# Shaping a nanobody against a GNAT family acetyltransferase

The starting design is a 112-residue nanobody, modelled with its three CDR loops and part of its framework against a largely helical patch of a GNAT family acetyltransferase from Eubacteriales.

Target: MNNRKSFYDVSSFYNKKAILKCSFKGMRYQVQGVSKEDDEKVLQADVWPEPFCYEKTPLDFHTVKEFEYSEDGLDKVYGWICEQYEARKDEWDFALKNPLDKAKQMGLM

Starting nanobody: EVQLVESGGGLVQAGGSLRLSCVASGITISGKRMAWYRQPPGNERDWVATIYKENALYADSVKGRFTVSRDNAKNTLYLQMNSLEPEDTATYYCWDGRRDIWGQGTLVTVSS

Modelled complex:
Amino acid sequence: MNNRKSFYDVSSFYNKKAILKCSFKGMRYQVQGVSKEDDEKVLQADVWPEPFCYEKTPLDFHTVKEFEYSEDGLDKVYGWICEQYEARKDEWDFALKNPLDKAKQMGLM
Amino acid sequence: EVQLVESGGGLVQAGGSLRLSCVASGITISGKRMAWYRQPPGNERDWVATIYKENALYADSVKGRFTVSRDNAKNTLYLQMNSLEPEDTATYYCWDGRRDIWGQGTLVTVSS
Repeated sequence: MNNRKSFYDVSSFYNKKAILKCSFKGMRYQVQGVSKEDDEKVLQADVWPEPFCYEKTPLDFHTVKEFEYSEDGLDKVYGWICEQYEARKDEWDFALKNPLDKAKQMGLM
Repeated sequence: EVQLVESGGGLVQAGGSLRLSCVASGITISGKRMAWYRQPPGNERDWVATIYKENALYADSVKGRFTVSRDNAKNTLYLQMNSLEPEDTATYYCWDGRRDIWGQGTLVTVSS
């Protein structure tokens, strides 16, 4: 799995409205700050299988979780993404090795 | 509150069949990506099958023996397991892919 430092920090990255986009061995992931009602902010983490980018992958193939908008919340984002990789390793490996089957399952071929 | 509750596990002889059920509450599963995973005793969790709309994918180890399906009226996901082998012994988990929600699991033991 990629290291914690590659997720940067809230003060210098996410406060500037930057979006983390990365992949690891068939798993793609994205982390961004999201403003909610009543001026509440969260860190939203998304994971989805290859082969398509965020926007082309159907929403039903994204696994999404929200975390506190803080450095502690970002540490939990990292932990959760690591857990997603380890718990679903077979799915990520399948997507990496079988992109056409995955595309057909998504209804994109 | 979203909950997934598995049932139908038990002891079965090799060559036998079982049908697992996963009843969902707090969400509607119709058309959504749902999956079955299993965790053999003392081992890591393995993917078994995924269904999205009418399309299903299976792990190589279960192809031709297991079938994933759903009953939208009962908001229930099924796993039909045929020609069971001792290697299929595991706790089976239902999973909601969108929200990363897992059921508590149902134990399947296949004896020879």

Numbering is sequential along each chain, with no antibody scheme. Nothing here is measured experimentally: structures and binding effects alike are computed predictions.

The binder's CDR1 and CDR2 meet target D60, F61 and Q105. Its framework faces the helix carrying target R88, D90 and E91, while CDR3 lies along target T63 and V64 and reaches W80 and Q84. Each mutant is made from and compared with the template, the best design so far.

## Y52→F + R98→Y

Q: Binder Y52 rests against target D60, F61, Q105 and M106. Binder R98 touches target L59 and V64, pairing backbones with V64. What follows Y52→F + R98→Y?

A: The mutant ranks worse and cannot be placed reliably on the target. Losing either the hydroxyl or the flexible, charged arginine could be responsible.

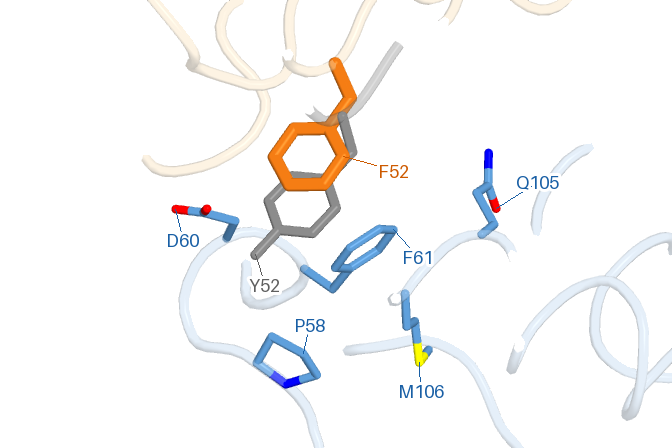
Y52→F near target D60, F61, Q105 and M106, with the old side chain gray, the new one orange and target residues blue. The close-ups each come from a single predicted structure, whose polar contacts are dashed; some don't hold up in repeat predictions, and the text doesn't count them.

## R33→E + N55→P

Q: Binder R33 hydrogen-bonds to target T63 and the D60 and F61 backbone, and forms a salt bridge with E91, close to the like-charged R88. Binder N55 touches target Q105. How does R33→E + N55→P fare?

A: The predicted effect is negative, with no dependable pose. Glutamate may be repelled by target D60 and E91, and proline may strain CDR2.

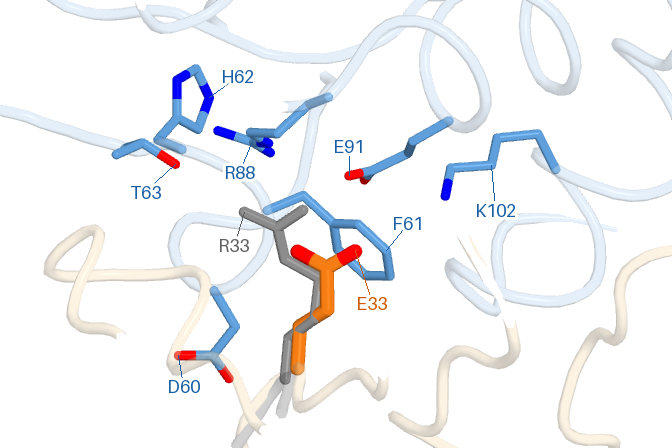
R33→E near target D60, F61, R88 and E91.

## T50→P

Q: Binder T50, in CDR2, only grazes target Q105. Does T50→P matter?

A: It ranks about the same, so the template stays. Proline also grazes Q105. Binder R33 gains packing against target D60, while hydrogen bonds from binder R33 and Y37 are lost, apparently at little net cost.

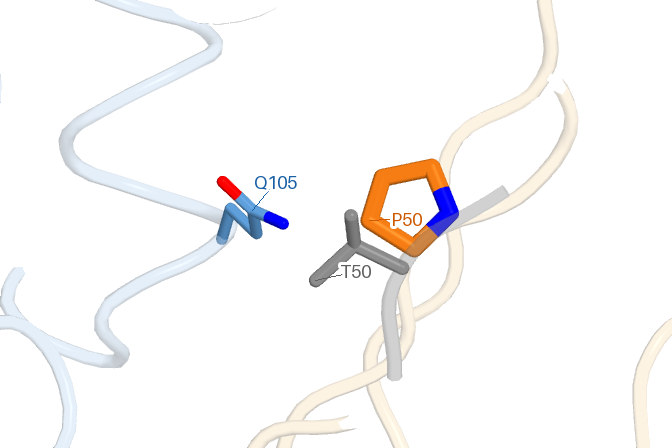
T50→P beside target Q105.

## Y52→T + L57→A + D100→Q

Q: Binder Y52 covers target D60, F61, Q105 and M106, and L57 meets target F94 and Q105. Binder D100 touches target T63 and hydrogen-bonds to W80 and Q84. What about Y52→T + L57→A + D100→Q?

A: This is a poorer predicted binder, and its placement is uncertain. Smaller side chains may leave gaps, though the lost charge could also matter.

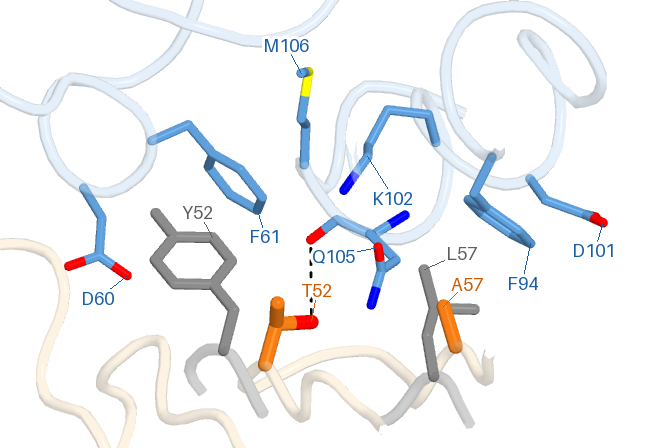
Y52→T + L57→A near target F61, F94, Q105 and M106.

## Y52→S + N55→S + R98→L

Q: Binder Y52 and N55 both touch target Q105, while binder R98 lies along target L59 and V64. Where does Y52→S + N55→S + R98→L land?

A: It ranks worse, without a trustworthy pose. Serine probably cannot cover what the tyrosine ring covers, but no change is isolated.

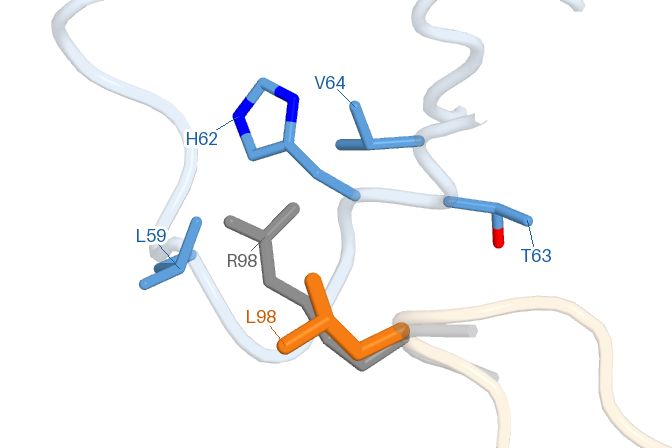
R98→L near target L59, H62 and V64.

## N55→E

Q: Binder N55 leans on target Q105. What does the longer, acidic side chain of N55→E do?

A: The mutant is expected to be a stronger binder and becomes the template. E55 keeps the contact and adds a backbone hydrogen bond to Q105. Binder T50 now bonds to target E91, and L57 reaches target D101, although the R33 salt bridge and a W47 backbone bond to target D90 disappear. The benefit may come from CDR2 seating differently, since no new salt bridge appears.

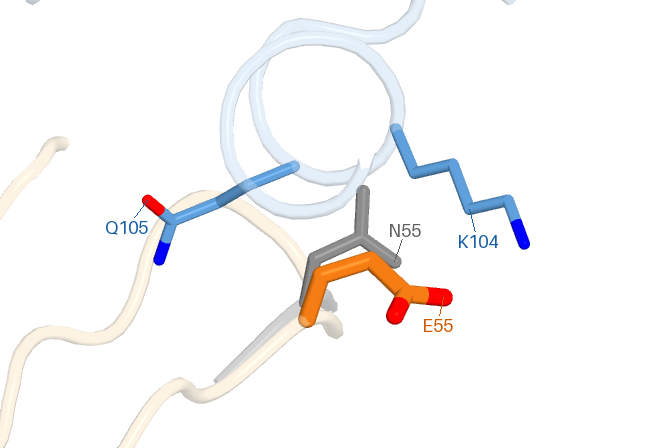
N55→E beside target K104 and Q105.

## W95→T

Q: Binder W95, at the start of CDR3, lies against target R88. What happens with W95→T?

A: The ranking is far worse, and no reliable pose emerges. A broad aromatic ring suits arginine's flat, charged end, and threonine probably cannot replace that surface. Tryptophan may also support the binder's own loop.

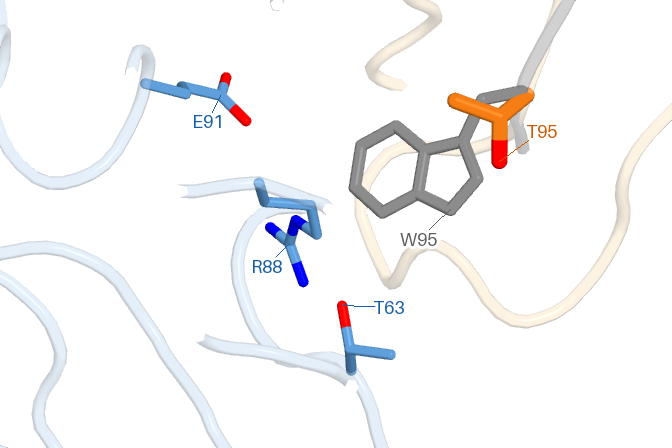
W95→T laid onto the earlier pose, near target T63, R88 and E91.

## G31→R + R98→Y + D100→Q

Q: Binder G31 brushes target D60, R98 now bonds to the target H62 backbone, and D100 bonds to target W80 and Q84. How does G31→R + R98→Y + D100→Q compare?

A: Weaker binding is predicted, with the pose unresolved. Any attraction between the new arginine and D60 may be outweighed by disturbed CDR3 hydrogen bonds.

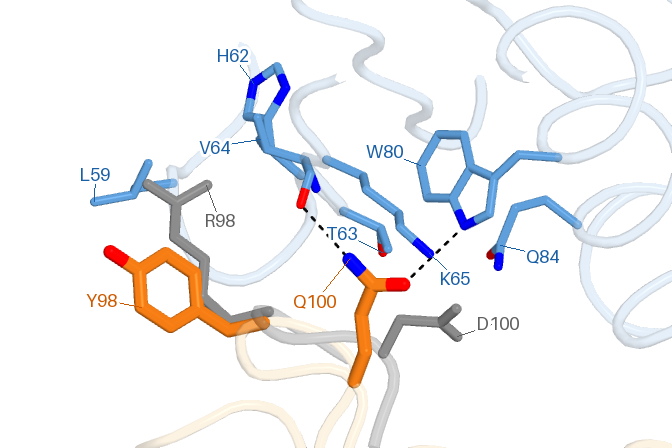
R98→Y + D100→Q near target H62, T63, W80 and Q84.

## T50→I

Q: Binder T50 now hydrogen-bonds to target E91 and makes a backbone bond with Q105. What comes of T50→I?

A: The predicted effect is negative, and the model finds no convincing placement. Isoleucine is bulkier and lacks the hydroxyl that suits E91. Proline may have been tolerated earlier because that template had no such bond to lose.

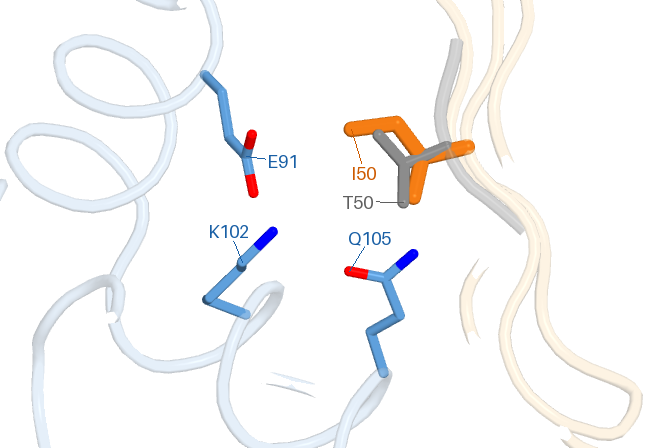
T50→I near target E91, K102 and Q105.

## L57→S + R99→Y

Q: Binder L57 sits against target F94, D101, K102 and Q105, while binder R99 has no lasting target contact. What does L57→S + R99→Y bring?

A: A better predicted binder results, and both changes enter the template. S57 has no lasting contact, while Y99 lies against target V64. Binder Y52 gains a hydrogen bond to target D60, and R33 recovers its salt bridge but loses bonds to target F61 and T63. The binder seems to settle differently, and this mutant cannot separate the two changes.

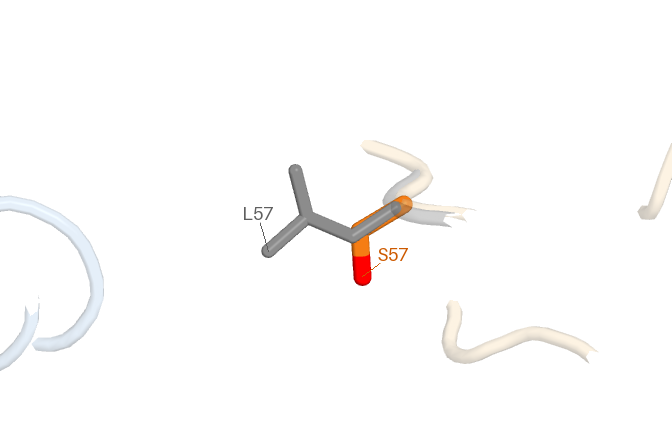
L57→S with the old binder laid onto the new pose and no target residue close enough to draw.

## R33→N + Y52→E

Q: Binder R33 and Y52 both bond to target D60 and touch F61, and R33 pairs with target E91. What is the effect of R33→N + Y52→E?

A: It ranks far worse and has no credible pose. Removing a positive charge and adding a negative one near D60 probably hurts, as may uncovering F61.

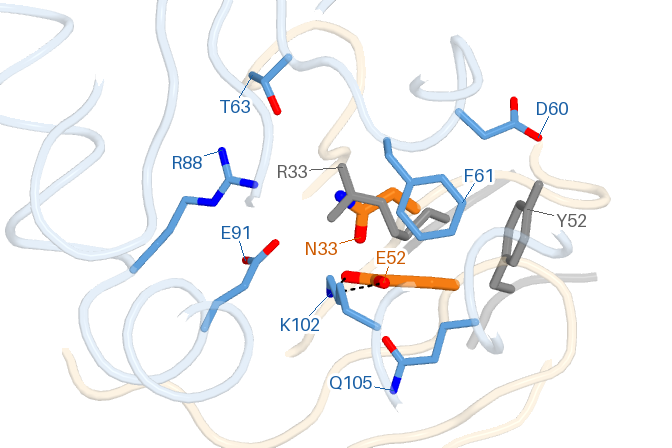
R33→N + Y52→E near target D60, F61 and E91.

## Y52→M + W95→Y + R98→V

Q: Binder Y52 meets target D60 and F61, and W95 meets target R88. Binder R98 bonds to the backbone of target L59, H62 and V64. How does Y52→M + W95→Y + R98→V do?

A: Much weaker binding is expected, and the placement is unreliable. Methionine and valine cannot supply the old side-chain hydrogen bonds, and tyrosine offers R88 a smaller ring. Any of these could contribute.

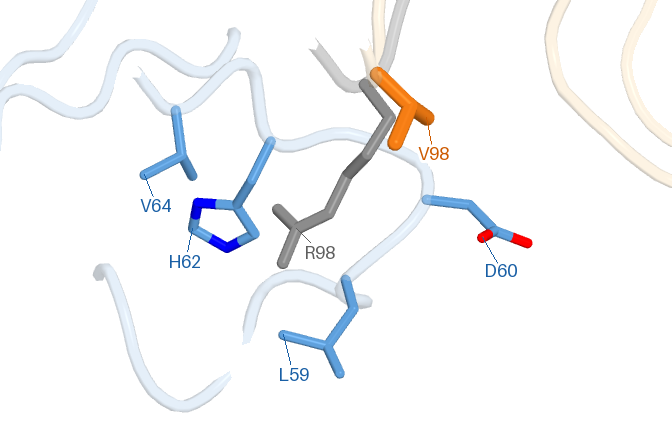
R98→V near target L59, H62 and V64.

## R33→Y

Q: Binder R33 bonds to the target D60 backbone, touches F61 and pairs with E91, near R88. What does R33→Y do?

A: The predicted effect is strongly negative. Y33 fits against D60, F61 and E91 and hydrogen-bonds to E91 and target K102, but the pose shifts. Binder Y52, Y99 and D100 lose contacts with target D60, V64 and W80, respectively. In this template, the local fit seems to come at the expense of the wider interface.

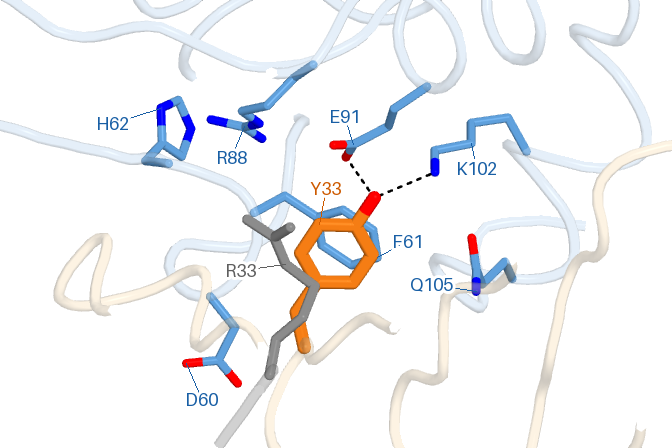
R33→Y near target D60, F61, E91 and K102.

## Y52→D + G97→A + R98→Q

Q: Binder Y52 bonds to target D60, G97 makes a backbone bond with target T63, and R98 grips the neighboring target backbone. What about Y52→D + G97→A + R98→Q?

A: This mutant ranks far worse, with no pose to rely on. Aspartate may repel D60, and alanine's methyl group may crowd the close approach to T63.

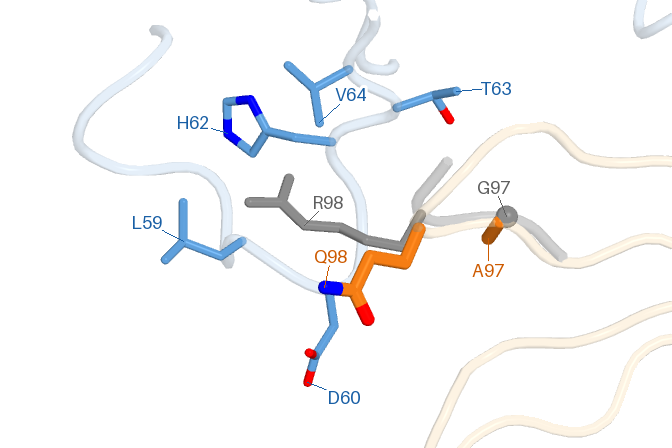
G97→A + R98→Q laid onto the earlier pose, near target H62, T63 and V64.

## S57→L

Q: Binder S57 makes no persistent target contact. What follows S57→L, which restores the original residue?

A: It is a much poorer predicted binder. Yet leucine touches target F94 and Q105, and binder R33 and Y37 regain contacts, so the contacts do not explain the drop. Because Y99 remains, serine appears important to the earlier gain.

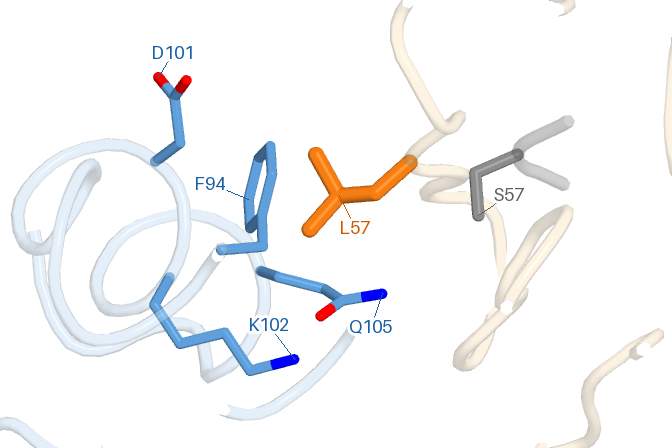
S57→L near target F94, D101, K102 and Q105.

## R33→S + R98→Q

Q: Binder R33 spans target D60, F61 and E91, while R98 bonds along target L59, H62 and V64. How does R33→S + R98→Q fare?

A: The ranking is far worse. Both new residues merely touch D60, the pose moves, and binder Y52, Y99 and D100 each lose a contact. The shorter side chains probably cannot hold the former orientation.

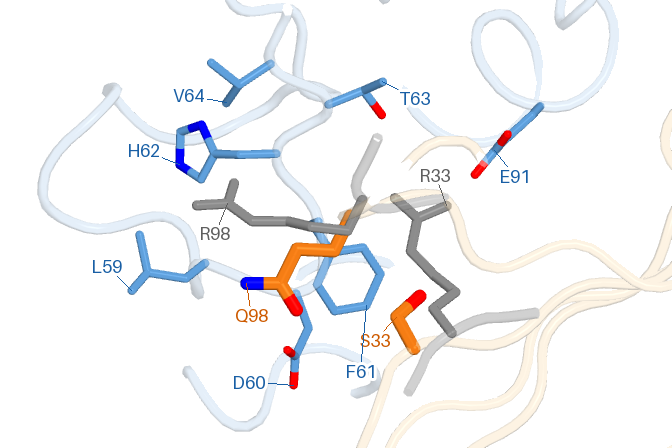
R33→S + R98→Q near target D60, F61, V64 and E91.

## R33→Y + E55→I + S57→L

Q: Binder R33 contacts target D60, F61 and E91, while binder E55 and S57 have no lasting contacts in this template. What comes of R33→Y + E55→I + S57→L?

A: Stronger binding is predicted, and all three changes enter the template. Y33 lies against D60 and F61 and bonds to target E91 and K102. I55 touches target Q105 and makes a backbone bond with it, while L57 meets target F94, D101, K102 and Q105. Binder Y37 engages target R88 and E91, though R98 and Y99 release target V64.

Both R33→Y and S57→L rank far worse alone, so context matters. The three residues may suit a shared pose, but E55→I is never tested alone and cannot take sole credit.

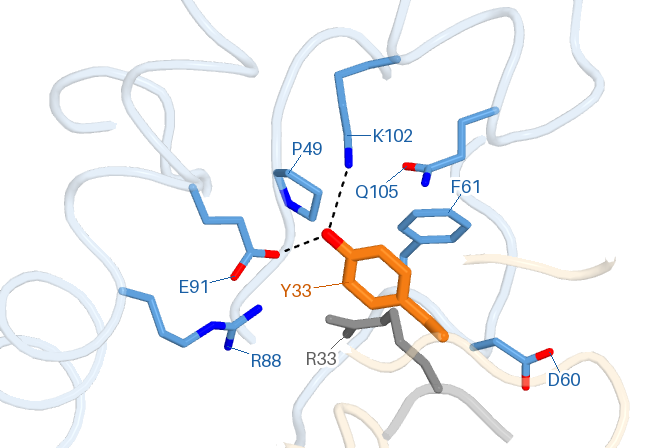
R33→Y near target D60, F61, E91 and K102.

## Y33→P + Y52→H + D100→E

Q: Binder Y33 bonds to target E91 and K102, Y52 covers target D60, F61, Q105 and M106, and D100 touches target T63 and bonds to Q84. Where does Y33→P + Y52→H + D100→E land?

A: It ranks worse. P33 touches D60 and F61 but lacks the tyrosine's bonds. H52 leaves D60 and bonds to the Q105 backbone, while E100 adds a bond to target W80. Losing the link to E91 and K102 may outweigh these additions.

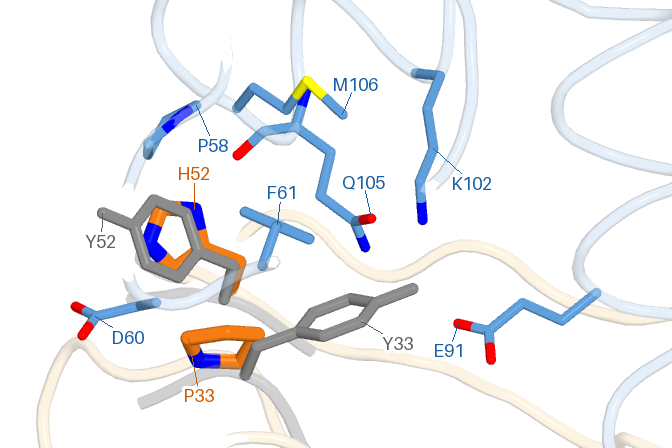
Y33→P + Y52→H near target F61, E91, K102 and Q105.

## What this target wants from a binder

The best design is the template produced by R33→Y + E55→I + S57→L. It differs from the start by R33→Y + N55→I + R99→Y, ranks far better, and has a confidently predicted interface.

Final nanobody: EVQLVESGGGLVQAGGSLRLSCVASGITISGKYMAWYRQPPGNERDWVATIYKEIALYADSVKGRFTVSRDNAKNTLYLQMNSLEPEDTATYYCWDGRYDIWGQGTLVTVSS

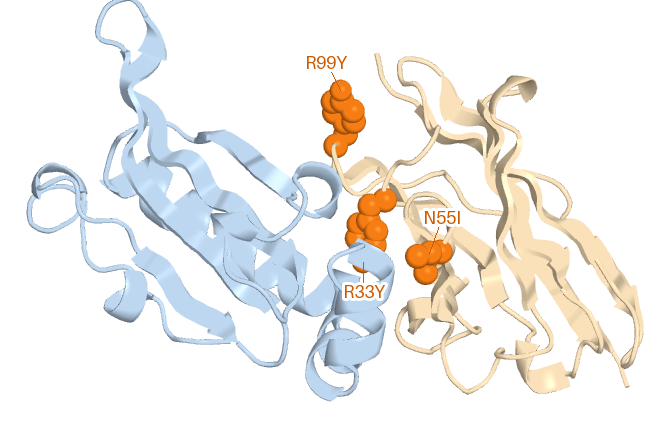
The final complex, with the target pale blue, the binder pale orange and side chains that differ from the start as orange spheres.

The predictions favor aromatic cover over target D60 and F61, supplied by binder Y33 and Y52, with the Y33 hydroxyl reaching target E91 and K102. Every mutant replacing Y52 ranks lower, although each carries other changes too. Nearby, binder K32 forms a salt bridge with target D60.

Against target R88, they favor the large ring of binder W95, flanked by Y37. Binder W47 covers target F94, and position 50 suits a small polar residue near target E91 and Q105. Hydrophobic I55 and L57 sit against target Q105, but are supported only as a set with Y33. In CDR3, the favored design keeps a compact G97 and an acidic D100 beside target T63, with D100 bonding to target Q84. Binder R98 and Y99 make no lasting contact in the final pose, so their roles remain uncertain.

The predictions argue against shrinking W95, putting isoleucine at 50 and, more tentatively, placing acidic residues at 33 or 52. They favor judging positions 33, 55 and 57 together, because added contacts alone do not guarantee a better predicted binder.